The starting design is a 63-residue minibinder against a GCN5 family acetyltransferase from Comamonadaceae.

Target sequence: MDFQIRRATANDAPEVALLTRAAYAKWVPVIGREPLPMKADYETAVREHLVDLLHVDGVLAGLVEMIPEPQWLLIENLAVAPAFQGRGCARILLAQAEQTAKALQLQGLRLYTNKQFASNVDLYLHHGFAVDREEPFMGGFTVYMRKPLAPDNGPPVALD

Starting design: MNPLRRMARYLGGDPEFRRLLRKYRRELRRRGLRDPDDPERQRLAERYEADIRFQLAYFLYAV

Modelled complex:
Amino acid sequence: MDFQIRRATANDAPEVALLTRAAYAKWVPVIGREPLPMKADYETAVREHLVDLLHVDGVLAGLVEMIPEPQWLLIENLAVAPAFQGRGCARILLAQAEQTAKALQLQGLRLYTNKQFASNVDLYLHHGFAVDREEPFMGGFTVYMRKPLAPDNGPPVALD
Amino acid sequence: MNPLRRMARYLGGDPEFRRLLRKYRRELRRRGLRDPDDPERQRLAERYEADIRFQLAYFLYAV
């Protein structure tokens, strides 16, 4: 298998929208609505956020949408095409997000998830995220998760 | 930037997002939080960001 990752540009926005809608469609019958990623304006999102595309053997297989914050890289959207789901693409995309956070000198990755869907929390735990906190909301819990990068207990020794 | 202003740029066309944004604005008025630099305003915006993400997307991934 040959993997390629590249940064999306404005011309990619229609494909980003189509991939996201296809990937999230499975959740519509589960939650009774289109989840938020299916409803976003991806022309705006691709311009204003960091969107990386994964191609496997020349086929668009997935994407990660990242928003830099002052200390953390927020994972806004993580979508894998249905034909590629369950085949390790999420690991590749999360590794890309890690490298992006390192290049931006951020502390690590963060995301939100829903405690009601325990498989979601388990997925991120398996990828090295830890639960930061939980907040009750409307009979459920929002789970805040973080993945710190290579903790540094102090600044490097000043050189030169 | 206020996280709700950021989200509005790419989510502002969704009626459910707009409804929750109106709830946030009503709460600002109820609390008298008029100064945009008030830290309490920022904390409320962050809370509403999390609530919106919870209510409108139970998963932020599809893998």
């Amino acid at each position: 298998m040959d993997f390629q990752i590249r940064r999306a540009t404005a011309n990619d926005a229609p494909e980003v929208a189509l991939l996201t809608r296809a990937a999230y469609a499975k959740w519509v019958p589960v939650i009774g609505r289109e989840p938020l990623p299916m409803k976003a304006d991806y022309e705006t999102a691709v311009r204003e956020h960091l969107v990386d595309l994964l191609h496997v053997d020349g086929v668009l297989a997935g994407l990660v949408e990242m928003i830099p914050e002052p200390q953390w890289l927020l994972i806004e959207n993580l979508a894998v095409a249905p034909a590629f789901q369950g085949r390790g693409c999420a690991r590749i995309l999360l590794a890309q997000a890690e490298q992006t956070a390192k290049a931006l000198q951020l502390q690590g990755l963060r995301l939100y998830t829903n405690k009601q869907f325990a498989s979601n929390v388990d997925l991120y735990l398996h990828h090295g995220f830890a639960v930061d906190r939980e907040e009750p909301f409307m009979g459920g819990f929002t789970v805040y998760m973080r993945k710190p990068l290579a903790p540094d207990n102090g600044p490097p020794v000043a050189l030169d | 930037m206020n996280p709700l202003r950021r989200m509005a740029r790419y989510l502002g066309g969704d009626p459910e997002f707009r409804r929750l944004l109106r709830k946030y604005r009503r709460e600002l008025r109820r609390r008298g939080l008029r100064d945009p630099d008030d830290p309490e305003r920022q904390r409320l915006a962050e809370r509403y960001e999390a609530d919106i993400r919870f209510q409108l997307a139970y998963f932020l991934y599809a893998v």

The binder engages the target through its first helix, its third helix and its C-terminal tail. In the first helix, R6 and R9 pair with target E69 and E48, while Y10 hydrogen-bonds to target E76. In the third, R53 forms a salt bridge with that same E76, E49 and A50 rest against target Y112, and F54 lies by target F137 and F141. The tail makes backbone hydrogen bonds with target L78, V80 and G86. All structures and binding effects described here are computed from modelled interfaces rather than measured.

The first variant, E49->R, has a strongly negative predicted effect. In the parent sequence, this third-helix glutamate lies against target Y112. The variant cannot be placed reliably, so its contacts are unknown, though a longer side chain of opposite charge may suit the site poorly.

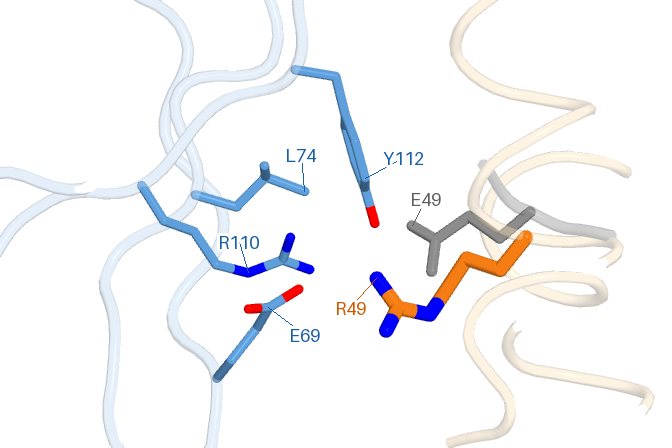
E49->R near target E69, R110 and Y112, with the variant laid onto the parent's pose, the old side chain gray, the new one orange and target residues blue. The close-ups each come from a single predicted structure, whose polar contacts are dashed; the text follows the consensus of the predictions, so the two can differ.

Y61->F, in the tail, leaves predicted binding about level. The tyrosine hydrogen-bonds to target N120 and contacts L123 and Y124. Phenylalanine, lacking the hydroxyl, lies instead by target A23, Y24, K26 and W27 and takes over a backbone bond to target L78 from binder A62. The tail apparently finds a comparable arrangement, and Y61 stays.

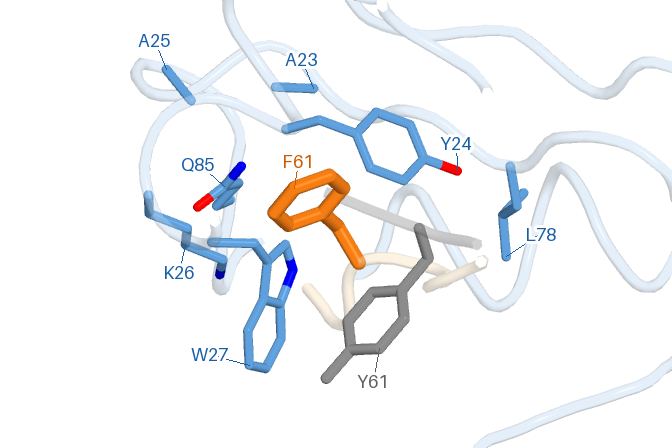
Y61->F near target Y24, W27 and L78, with the old binder laid onto the new pose.

V63->D is also neutral in the prediction and is not kept. Like the terminal valine, aspartate touches target V80 and A90 and hydrogen-bonds to the G86 backbone. It trades contact with target L78 for Q85, suggesting that this position need not be hydrophobic.

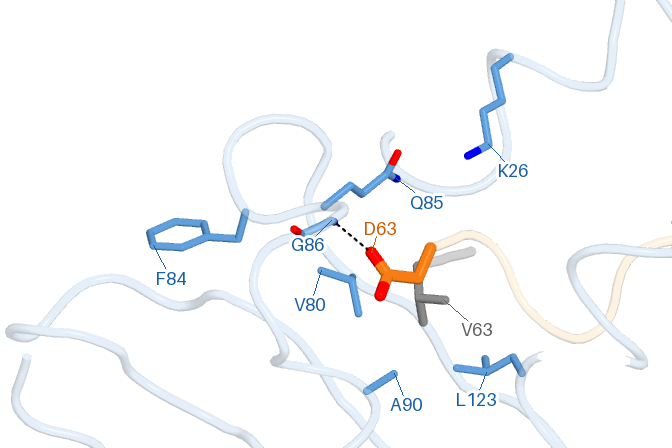
V63->D near target V80, Q85, G86 and A90.

R9->F is expected to hurt considerably. Arginine links the first helix to target E48 through a salt bridge, which an uncharged ring cannot form. That loss is a plausible cause, although the variant yields no trustworthy pose to inspect.

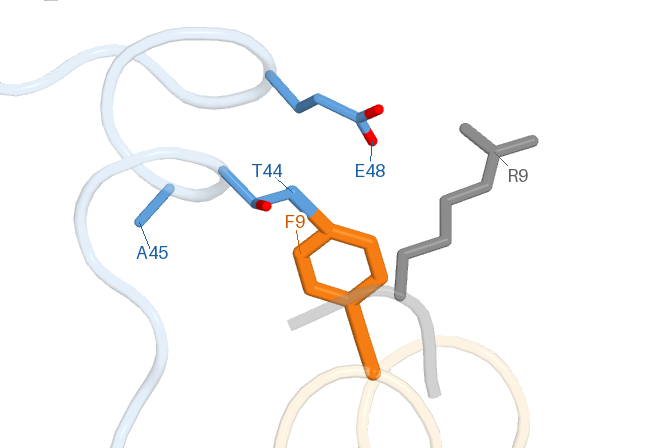
R9->F near target T44, A45 and E48.

R53->F comes out far behind in the prediction. The parent's arginine both pairs with target E76 and lies along Y112. Phenylalanine might keep the aromatic contact but offers nothing to the carboxylate, and the variant's placement is uncertain.

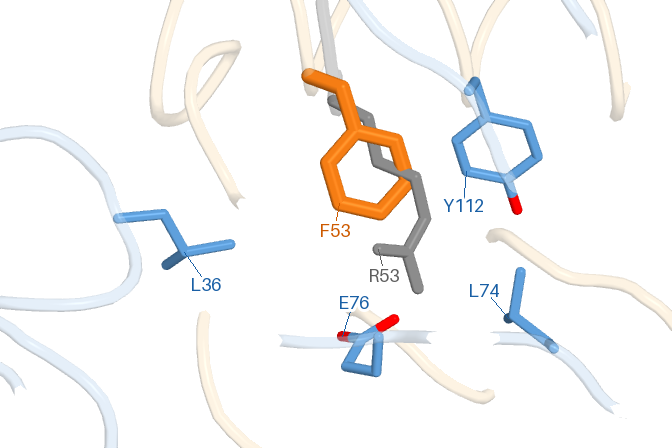
R53->F near target L74, E76 and Y112.

L56->W is predicted to impair binding. At the end of the third helix, leucine touches target L36 and shares a backbone hydrogen bond with it. The larger indole could disturb this close approach, but no dependable pose is available to check.

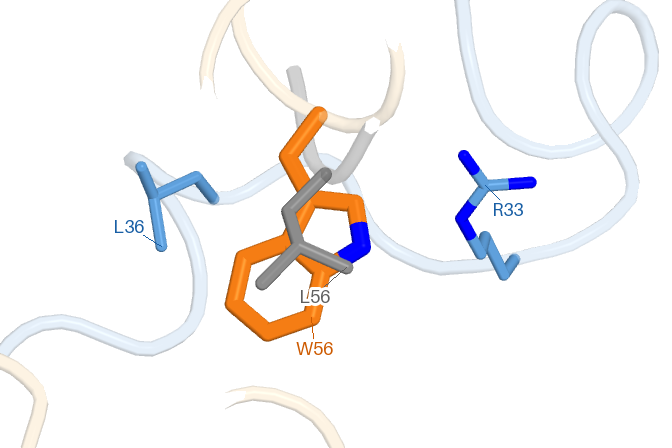
L56->W near target R33 and L36.

For D51->Q, the predicted effect is positive. Both third-helix side chains touch target F137, and a neutral amide may sit beside that ring more comfortably than a carboxylate. Binder A50 gains a backbone hydrogen bond to target T142, and binder D14 and L56 reach target R33, while binder Q55 loses its hold on target R33 and M138. This variant becomes the parent sequence.

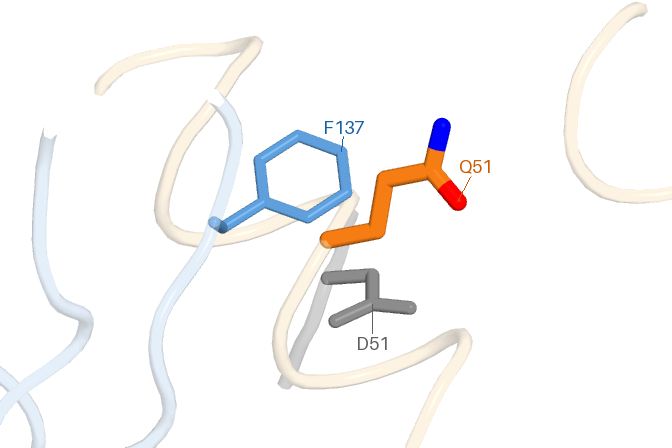
D51->Q beside target F137.

E49->K is expected to weaken binding sharply. In the new parent, the glutamate hydrogen-bonds to target Y112 as well as touching it. Lysine cannot accept such a bond and, like arginine, leaves the pose unresolved. Together the two variants suggest that positive charge is unwelcome here.

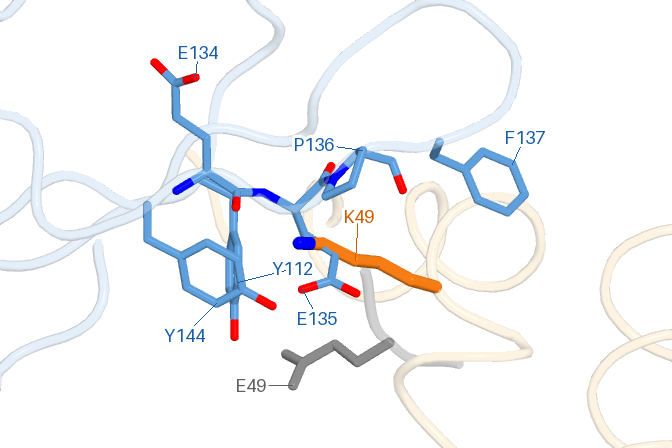
E49->K near target Y112, E135 and Y144, with the variant laid onto the parent's pose.

R53->P likewise has a large negative predicted effect. Proline cannot supply the salt bridge to target E76, and its missing backbone NH may also distort the third helix. Without a reliable pose, these explanations cannot be separated.

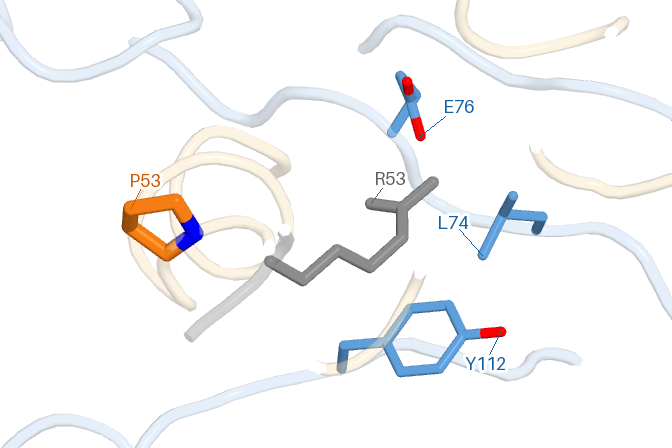
R53->P near target L74, E76 and Y112, with the variant laid onto the parent's pose.

Q55->E comes out ahead in the prediction. The glutamine only grazes target F137, whereas the glutamate variant restores a backbone hydrogen bond from this position to target R33. Neighboring F54 gains contact with target M138 and G139, though binder D14 loses its salt bridge to R33. The benefit may come from better seating of the third helix, since the new carboxylate shows no salt bridge of its own. The edit joins Q51 in the parent sequence.

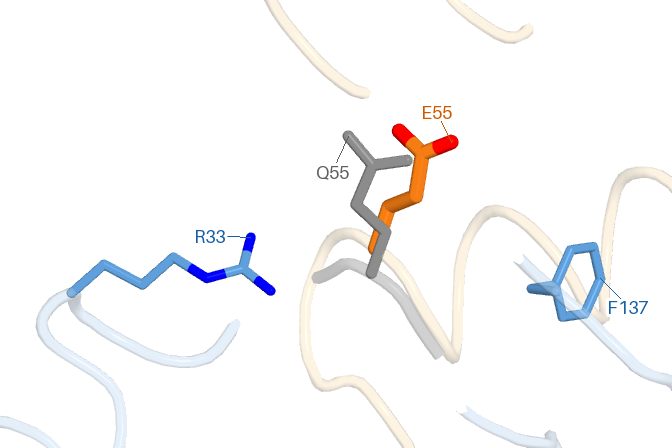
Q55->E near target R33 and F137.

F54->N is predicted to impair binding severely. Phenylalanine spreads across the target's turn from F137 to F141. Asparagine hydrogen-bonds instead to target N114 and the F141 backbone, while binder A50 loses its contacts with target E135 and F137 and its bond to T142. The new polar bonds seem a poor exchange for hydrophobic coverage.

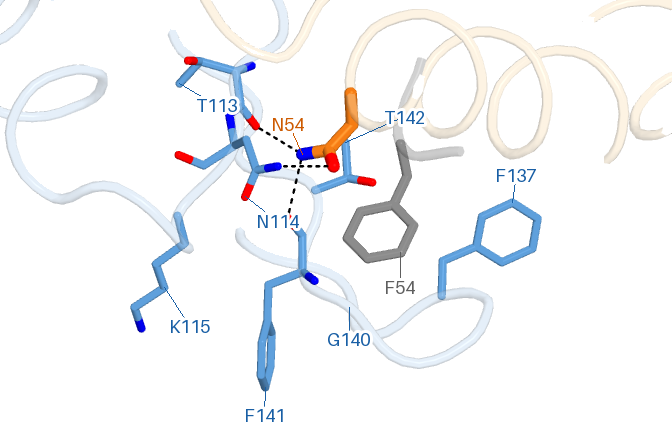
F54->N near target N114, F137, F141 and T142.

Q51->D, which restores the original residue with E55 now present, falls far behind in the prediction. Contact with target F137 persists, but binder A50 again loses its hold on target E135, F137 and T142, and binder E49 approaches the like-charged target E69. Repulsion between D51 and E55, about one helical turn apart, could add to the cost.

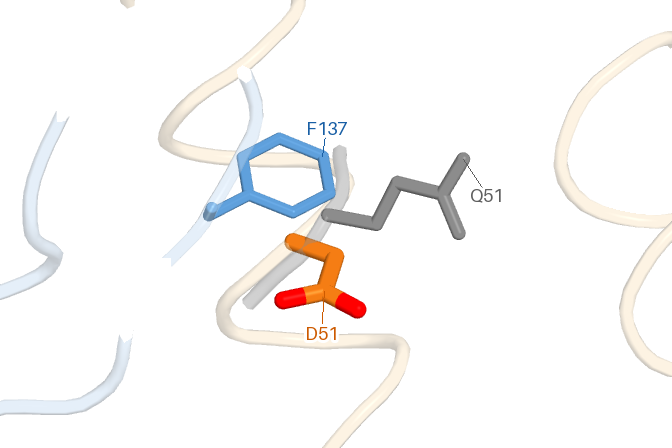
Q51->D beside target F137.

A50->Q is expected to hurt greatly. The parent's alanine nestles among target E135, F137, T142 and Y144, with its backbone bonded to T142. Glutamine keeps the F137 contact and makes a hydrogen bond to T142 but loses E135 and Y144. The longer side chain probably prevents the helix from settling as closely.

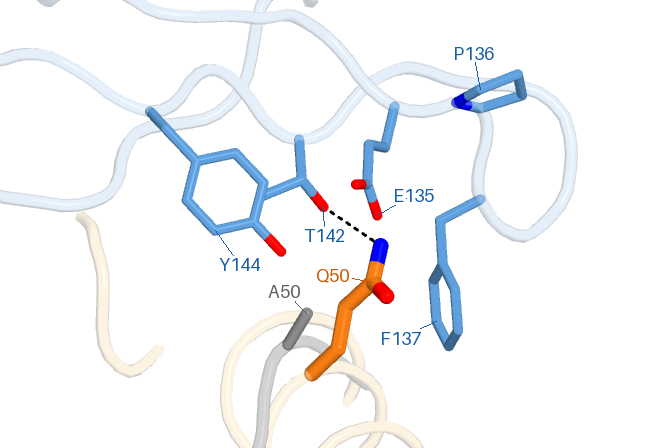
A50->Q near target E135, F137, T142 and Y144.

For Q51->Y, the predicted effect is strongly negative. Tyrosine reaches target M138 in addition to F137, and binder R47 gains contacts with target P136 and F137. Yet binder A50 loses the same contacts as it does with aspartate at 51. Removing the charge is thus not enough, and glutamine's advantage may lie in letting A50 stay seated.

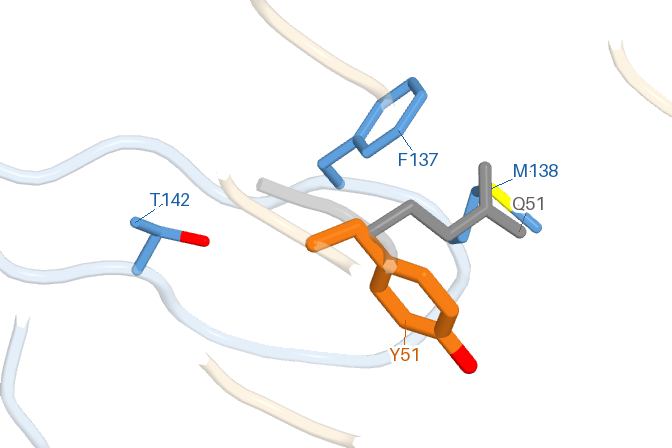
Q51->Y near target F137, M138 and T142.

F54->M makes little predicted difference, and the parent is retained. Methionine keeps contact with target F137 and turns toward T113, N114 and T142, leaving the rest of the turn. Set against asparagine, this suggests that a sizeable hydrophobic side chain matters more than a ring. Binder A50 loses its E135 and F137 contacts here too, so that loss alone need not be costly.

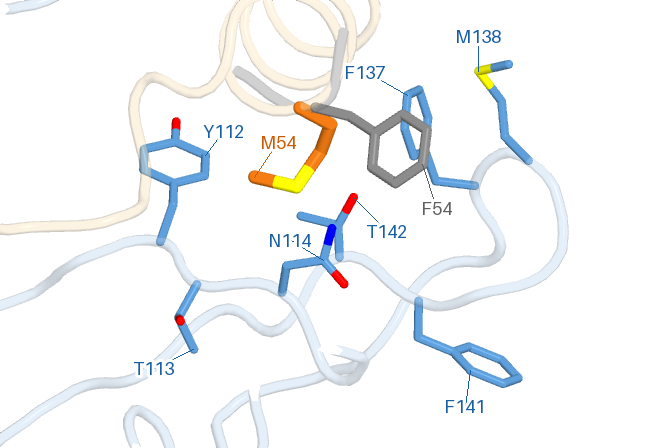
F54->M near target T113, N114, F137 and T142.

R53->W comes out behind in the prediction. Tryptophan touches target E76 and Y112 but forms no salt bridge. Its broad ring may compensate in part, yet all the replacements tried at 53 remove the positive charge and lower predicted binding, which points to the pairing with E76.

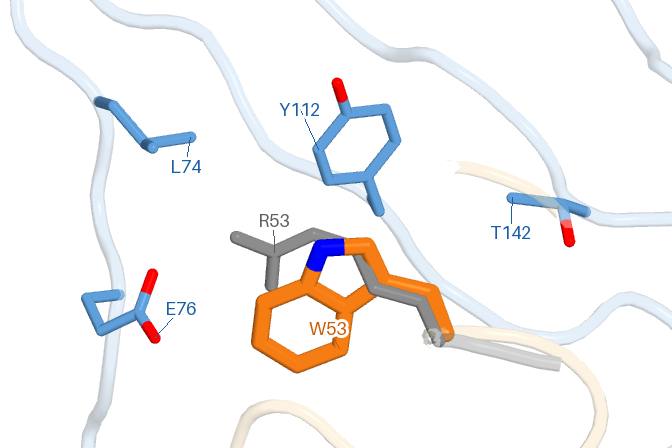
R53->W near target E76, Y112 and T142.

L60->P is predicted to improve binding and is kept. In the parent, this tail leucine lies by target W27 and F117, with a backbone hydrogen bond to Y24. Proline sits instead against target I75, N77 and L78, and its backbone bonds to Y124. Binder A57 gains contact with target I31 and binder Y58 a hydrogen bond to target E76, while binder V63 loses its bond to target G86. Proline's restricted backbone may favor this rearranged tail.

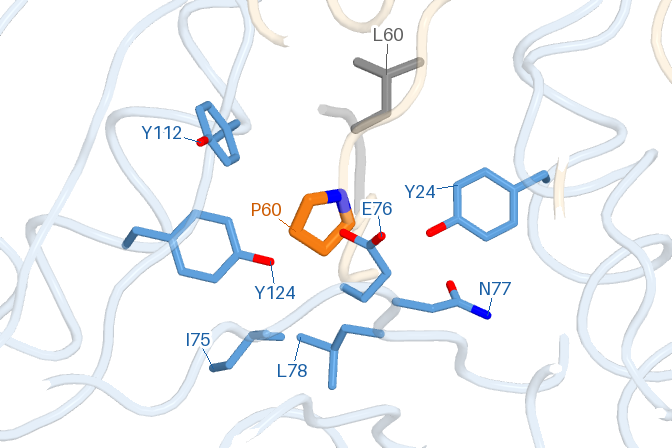
L60->P near target I75, N77, L78 and Y124, with the old binder laid onto the new pose.

The best design overall carries D51->Q/Q55->E/L60->P. It comes out far ahead of the starting design in predicted binding, and its interface is modelled with confidence.

Final design: MNPLRRMARYLGGDPEFRRLLRKYRRELRRRGLRDPDDPERQRLAERYEAQIRFELAYFPYAV

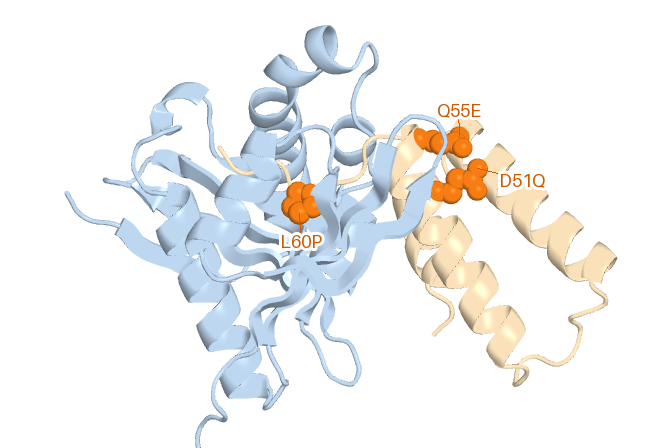
The final complex, with the target pale blue, the binder pale orange and the side chains that differ from the start shown as orange spheres.

The predictions favor a binder that meets this target's acidic residues with arginine, at binder position 9 for E48 and at 53 for E76. In the final model, binder R6, Y10 and Y58 also converge on target E76, although those positions were not varied. Around target Y112 and F137, the preferred third helix has glutamate at 49, a small alanine at 50, glutamine at 51 and a hydrophobic phenylalanine or methionine at 54. Glutamate at 55 and leucine at 56 suit the approach to target R33 and L36. The tail appears more forgiving: proline is favored at 60, and phenylalanine at 61 and aspartate at 63 are each tolerated in the starting design. The predictions argue against positive charge at 49, losing the arginine at 9 or 53, added bulk at 50 or 56, aspartate or tyrosine at 51, and a small polar side chain at 54.